Mutations in a minibinder against Fusarium oxysporum phosphoglycerate mutase

The target was phosphoglycerate mutase from Fusarium oxysporum.

Target sequence: MTPSVFLVRHGQTEWSKVGKYTGKTDIELTDTGKKEALTLRDRFMGPNKLIDPSHLAHIFVSPRIRARETFELVAGNYPEIRQRATITEEFREWDHGDYEGMTTQQIRDLRAEKGLDTSSEWSIWAGGCEGGESVEDITRRANDVISAIRDIQKDYIDDENGGNVMVVRF

Starting minibinder: MSKKEKEKEINFILIFPPEDEIIAIKFKLTPEKVELIEQPKNIEEILKKADEDVLNFIREFLLIIAKQAKKMSKKYKEFIKKYL

Folding the sequences together gives this model.
């Protein structure tokens, strides 16, 4: 049995609430976002739950306050797992460059004003982010993250009681 | 699977907490293939109600991890086409 990687989205922010692309802008959780993290804690964290703290070998946390705050709330009943957490820029969100703080429609309108996308609508996957990270850039960072996770988990193959990794990002 | 093959396998569980519903979707990644393993029965209803922020979160994850494998499984491709 191979270990799992839990990819946990941060709780709601004022920008996620209205669909704005959020990368390096350090926006806090809303009250709703905090409640979401506590619901995750109560439902998913614990012995015999989806995320058993005793089976976590490592935790990666985006340095953004919304991710750090989500992690602190989710881990609230198991403070000892903080010792296994790494806050690192390697797990930071996509750099949206010129599109930071814009909605999809605002981005499409801006690009249309520049004469772009005449044959198809913009998507982050087809057009990327001007002034930010390309799909190739984010893919390269993801490969490095995947390699780091494999390095942690390789020693836990067939270990029912260890080797899981949690990532708080997005 | 051999130990070497298991070492290259990653089992992802994508967890997102829209309000009163917490969703877990399971994926398996090897260098050869990314596969959709398990999803909630009501995933279509969930995604129809999801705002754009949640859909972009899922798009980012699914499309980024797919680039780490040589191919996508049929169910994985169909999930992207149908919902994303």
């Amino acid at each position: 049995m191979t270990p799992s990687v839990f990819l946990v989205r941060h709780g709601q922010t004022e920008w996620s609430k209205v669909g704005k692309y959020t990368g390096k802008t350090d926006i806090e959780l809303t009250d709703t976002g905090k409640k979401e993290a506590l619901t995750l804690r109560d439902r998913f964290m614990g012995p015999n739950k989806l995320i058993d703290p005793s089976h976590l070998a490592h935790i990666f946390v985006s340095p953004r306050i919304r991710a750090r705050e989500t992690f602190e709330l989710v881990a609230g009943n198991y403070p000892e797992i903080r010792q296994r957490a790494t806050i690192t820029e390697e797990f930071r969100e996509w750099d949206h460059g010129d599109y930071e703080g814009m909605t999809t429609q605002q981005i499409r309108d801006l690009r249309a004003e520049k004469g772009l996308d005449t044959s198809s609508e913009w998507s982050i996957w087809a057009g990327g982010c001007e002034g930010g990270e390309s799909v190739e850039d984010i893919t390269r960072r993801a490969n490095d993250v995947i390699s780091a996770i494999r390095d942690i988990q390789k020693d836990y193959i067939d270990d029912e009681n260890g080797g899981n990794v949690m990532v708080v990002r997005f | 699977m051999s130990k070497k093959e298991k070492e290259k396998e990653i089992n992802f569980i994508l967890i997102f907490p829209p309000e009163d519903e917490i969703i877990a979707i399971k994926f398996k990644l090897t260098p050869e293939k990314v596969e959709l393993i398990e999803q909630p029965k009501n995933i279509e209803e969930i995604l129809k109600k999801a705002d754009e922020d949640v859909l972009n979160f899922i798009r980012e994850f699914l499309l980024i991890i797919a680039k780490q494998a040589k191919k996508m499984s049929k169910k994985y491709k169909e999930f992207i086409k149908k919902y994303l």

All structures and outcomes described here were computed, and none was confirmed by experiment.

1. The binder mutation I13M left predicted binding unchanged relative to the starting design, which served as the template (the best design so far). In the binder's first strand, I13 formed backbone hydrogen bonds with target V5 and L7 and rested against target F6 and L50. Methionine, also hydrophobic, preserved these contacts, although binder I15 lost touch with target L40. The mutation was not retained.

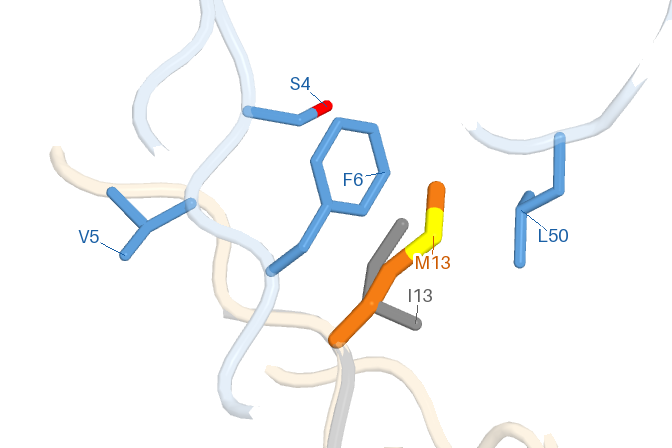
Binder I13M, with the old side chain in gray, the new one in orange and target S4, V5, F6 and L50 in blue. In every panel, a dashed line is a polar contact in that particular model; the text follows the consensus of the predictions, so the two can differ.

2. With F57W, in the binder's third helix, predicted affinity increased. Phenylalanine had lain against target R9 and F170, and tryptophan kept both while also reaching target L7. The larger indole ring probably filled the space between the binder helix and the target strand more completely. This candidate became the template.

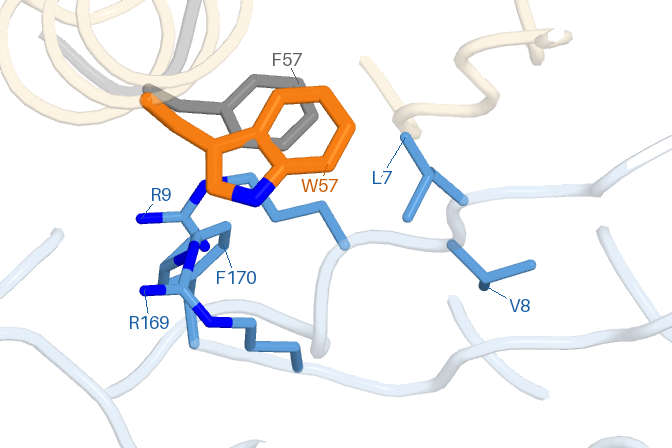
Binder F57W beside target L7, V8, R9, R169 and F170.

3. Introducing I22P into the binder's second strand made no appreciable difference to predicted binding. Isoleucine had contacted T39, L40 and F44 on a target helix, and proline exchanged T39 for R43. Binder A24 also gained contact with target F44, while binder K6 lost its salt bridge to target D158. The gains and losses may have offset one another, and I22 was kept.

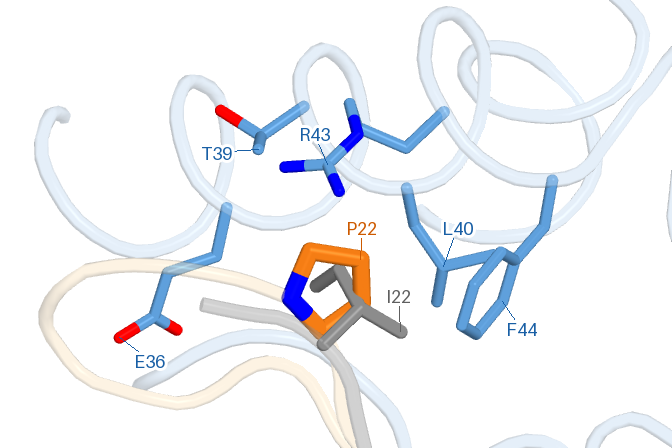
Binder I22P with target E36, T39, L40, R43 and F44.

4. Predicted affinity was unaffected by I23V. This second-strand isoleucine of the binder only grazed target F44, and the shorter valine had no consistent target contact. There was apparently little to lose, and the template stayed as it was.

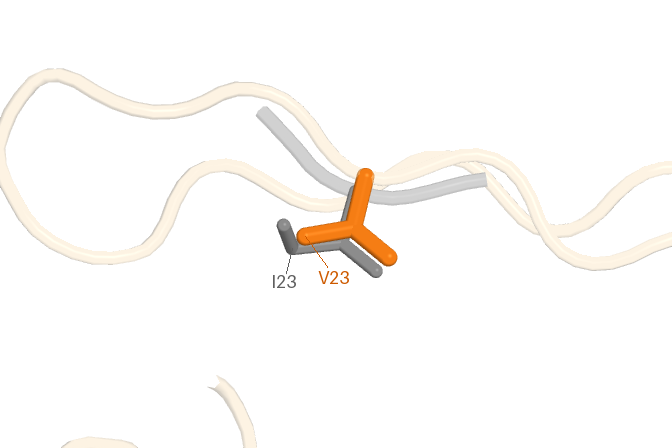
Binder I23V, with no target residue near enough to be drawn.

5. The mutation F16G, in the binder's first strand, reduced predicted binding. The phenylalanine had leaned on target R9, whereas glycine made no stable contact. Binder I15 also lost target V8, binder W57 lost target L7, and binder E9 lost its hydrogen bond to target T2; a new contact between binder L29 and target I146 did not compensate. Glycine both removes the ring and makes the backbone more flexible, which may have unsettled the strand. F16 was retained.

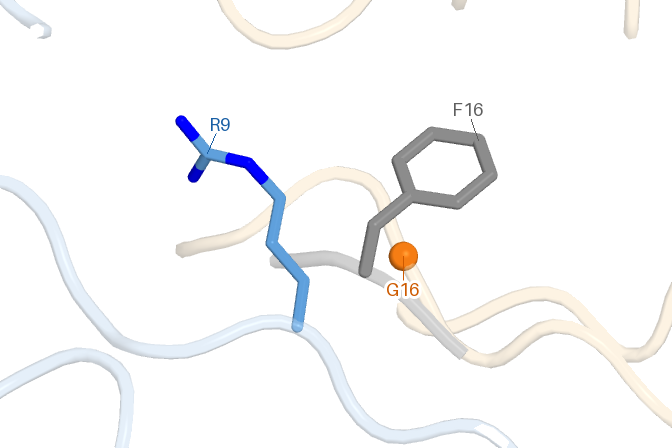
Binder F16G next to target R9.

6. The L63V candidate matched the template in predicted affinity and was not carried forward. Both leucine and valine contacted target W125 from the binder's third helix, suggesting that a smaller aliphatic group sufficed against this aromatic ring.

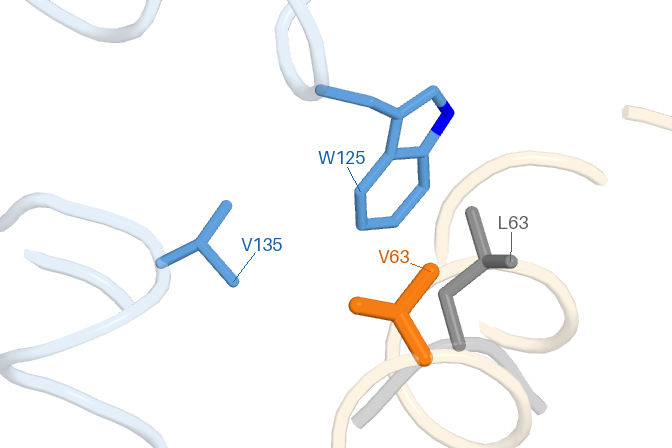
Binder L63V with target W125 and V135.

7. After E9M, in the loop preceding the binder's first strand, predicted binding was unchanged. Glutamate had both touched target T2 and hydrogen-bonded to it, while methionine kept only the packing. That hydrogen bond therefore seemed to contribute little. The template kept E9.

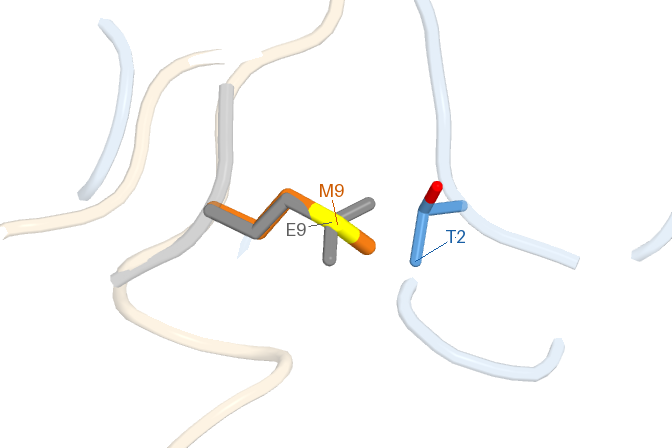
Binder E9M beside target T2.

8. Predicted affinity decreased with Q68Y, in the binder's third helix. Glutamine had hydrogen-bonded to the backbone of target T139 and lain against target N143 and I146. Tyrosine kept I146 but otherwise engaged further along the target helix, contacting R150 and hydrogen-bonding to it. The rigid, bulky ring probably fitted poorly near target N143, and the candidate was discarded despite its new bond.

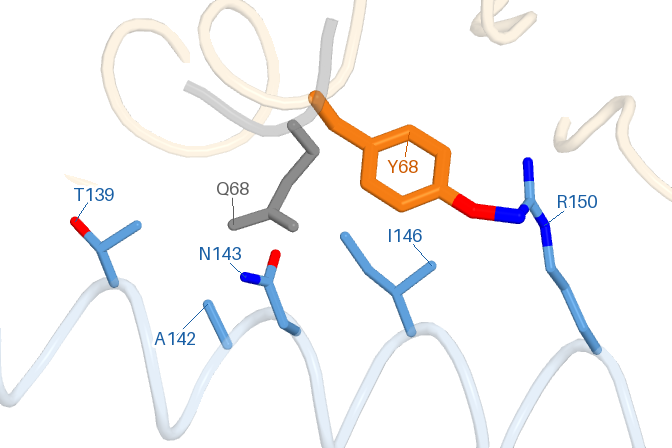
Binder Q68Y with target T139, A142, N143, I146 and R150.

9. At the same binder position, Q68M left predicted affinity level with the template. Methionine gave up the hydrogen bond to target T139 but settled against target A142, N143 and I146. Binder F12, I13 and P17 gained contacts with target I146, S4 and R9, respectively. A flexible chain of about glutamine's length thus appeared adequate without the polar bond, perhaps helped by the added packing. The mutation was not adopted.

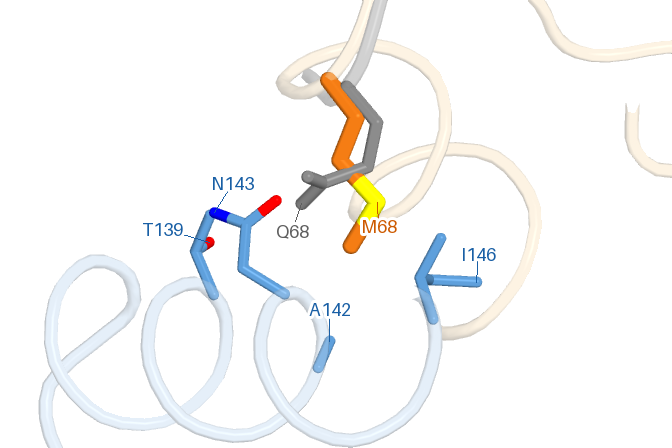
Binder Q68M with target T139, A142, N143 and I146.

10. In the Q68P candidate, predicted binding was reduced. Proline lost the hydrogen bond to target T139 and the contact with target I146, and only brushed target N143, although binder R59 moved against target W125. Since methionine had managed without the hydrogen bond, the likelier causes were proline's short reach and its tendency to distort a helix. Q68 remained in the template.

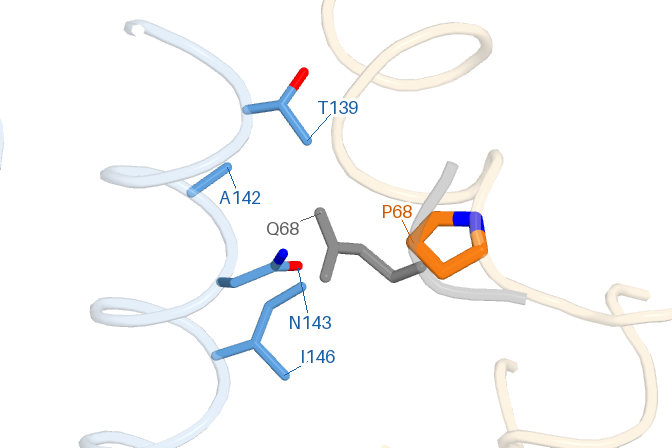
Binder Q68P with target T139, A142, N143 and I146.

11. R59K had no evident effect on predicted binding. Arginine and lysine both carry a positive charge, and each made only marginal contact with target W125 from the binder's third helix. The template was left as it stood.

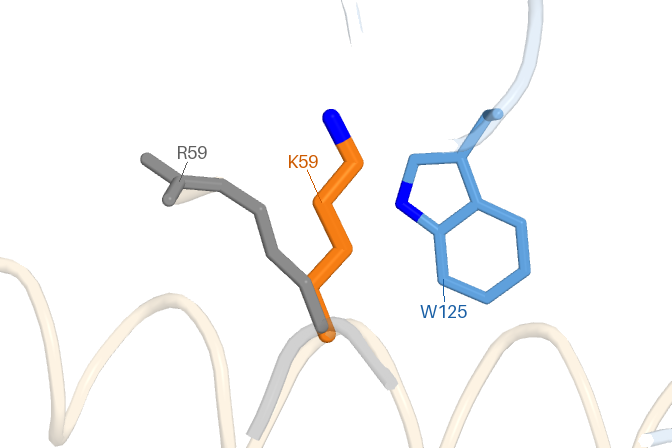
Binder R59K near target W125.

12. Predicted affinity held steady with A24D, in the binder's second strand. Alanine and aspartate alike merely skimmed target L50. Burying a charge against leucine is usually costly, so the aspartate presumably remained exposed to solvent. It was not retained.

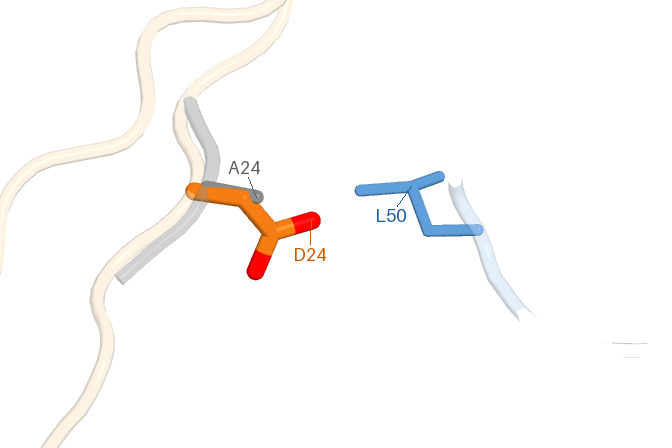
Binder A24D near target L50.

13. The mutation P18V, in the binder's first strand, improved predicted binding. Proline had made only glancing contact with target E36, and valine had no persistent partner on the target, so the local contacts did not explain the result. Elsewhere, binder N11 gained a hydrogen bond to the backbone of target T2, and binder Q68 switched from packing against target N143 to hydrogen-bonding with it. Valine favors strand conformations and restores a backbone NH, which may have helped the binder to seat itself. This candidate, carrying F57W/P18V, became the template.

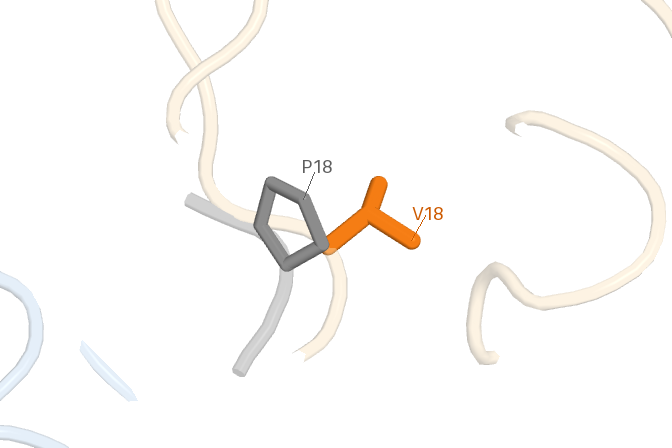
Binder P18V, with no target residue close enough to be shown.

14. On the new template, I22P left predicted binding unchanged. Proline kept the isoleucine's contacts with target T39, L40 and F44 and added R43. Binder D20 gained a salt bridge to target K35, binder I64 reached target A142, and binder N11 traded its hydrogen bond with the backbone of target T2 for one with P3. Against this, binder K8 lost its hydrogen bond to target R150 and binder I13 lost target L50. The rearrangement brought no apparent net benefit, and I22 stayed.

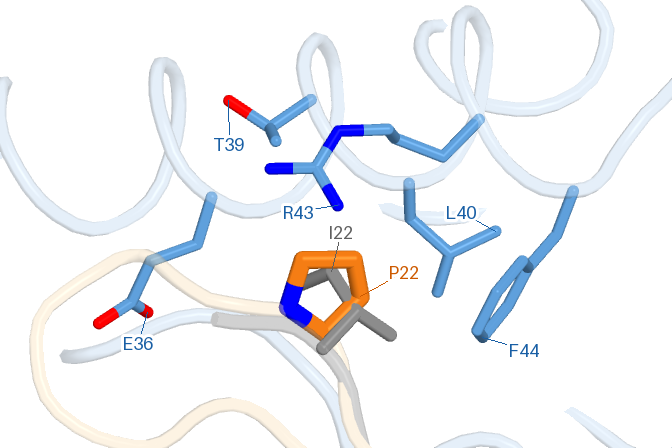
Binder I22P alongside target E36, T39, L40, R43 and F44.

15. P17A neither increased nor decreased predicted affinity. Both residues contacted target E36 from the binder's first strand, which suggested that the proline ring was dispensable for this contact. The template retained P17.

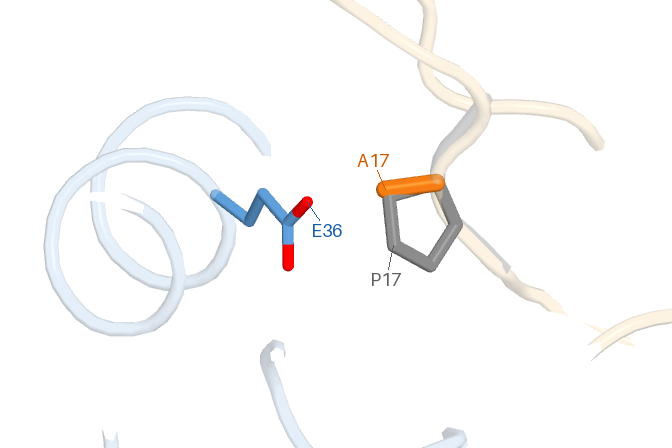
Binder P17A beside target E36.

16. When R59K was applied to the F57W/P18V template, predicted binding remained about the same. Lysine now rested against target W125, which arginine had only grazed, and binder Q68 regained its packing against target N143. These additions were apparently too minor to matter, and the mutation was not kept.

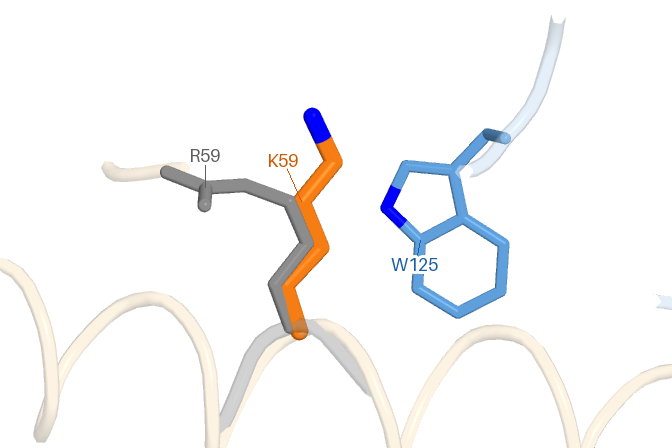
Binder R59K with target W125.

17. With K8Q, in the binder's first helix, predicted affinity was unchanged. The hydrogen bond to target R150 came from the binder backbone and survived the loss of the positive charge, which probably accounted for the tolerance. Binder Q68 again packed against target N143. K8 was retained.

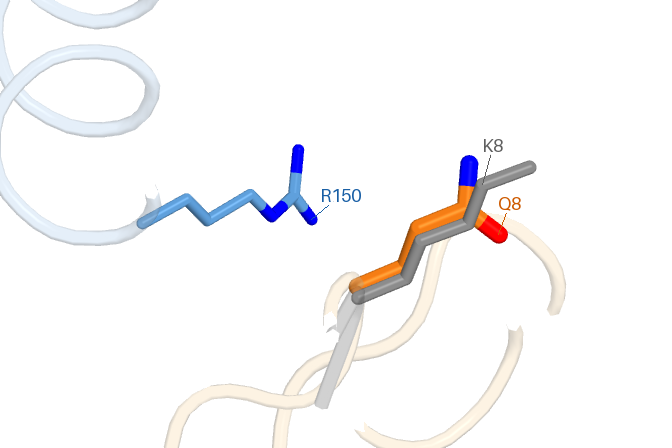
Binder K8Q next to target R150.

18. The N11R candidate was comparable to the template in predicted binding. In the binder's first strand, arginine lost the asparagine's hydrogen bond to the backbone of target T2, but still touched T2 and kept the backbone pairing with target V5. That pairing seemed to matter more than the side-chain bond, and the mutation was not adopted.

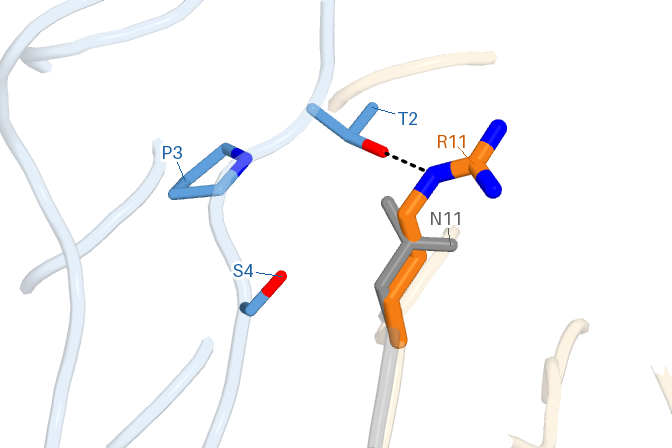
Binder N11R with target T2, P3 and S4.

The best design overall carried P18V/F57W. Its predicted binding was greatly improved over the starting design, and its interface was modelled with confidence.

Final minibinder: MSKKEKEKEINFILIFPVEDEIIAIKFKLTPEKVELIEQPKNIEEILKKADEDVLNWIREFLLIIAKQAKKMSKKYKEFIKKYL

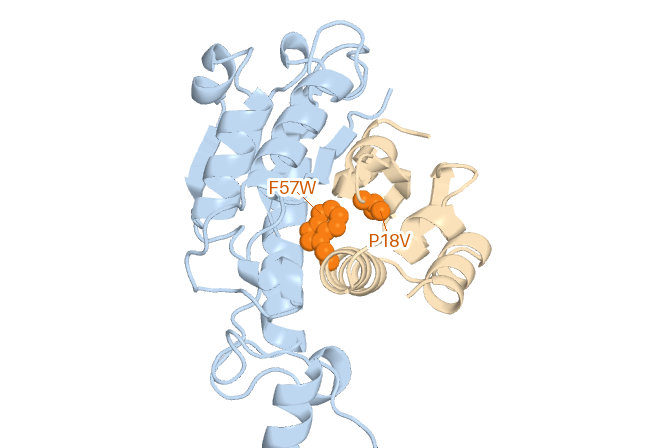
The final complex, with the target in pale blue, the binder in pale orange and the mutated side chains V18 and W57 as orange spheres.

The predictions favored a binder whose first strand paired, through the backbones of N11, I13 and I15, with target V5, L7 and R9. Hydrophobic side chains at binder positions 10 and 12 to 15 covered this region, with isoleucine or methionine serving at 13 and phenylalanine at 16 resting on target R9. Valine was preferred to proline at binder position 18, probably for conformational reasons, while either isoleucine or proline at 22 could cover target L40 and F44.

On the binder's third helix, the predictions favored a large aromatic residue at 57, with tryptophan spanning target L7, R9 and F170, and a flexible glutamine or methionine at 68, against target N143 and I146. Aliphatic residues at binder positions 63 and 64 met target W125, and acidic binder D53 and E60 paired with target R9 and R169, although 53, 60 and 64 were never varied. The binder residues to avoid, on these predictions, were glycine at 16 and tyrosine or proline at 68.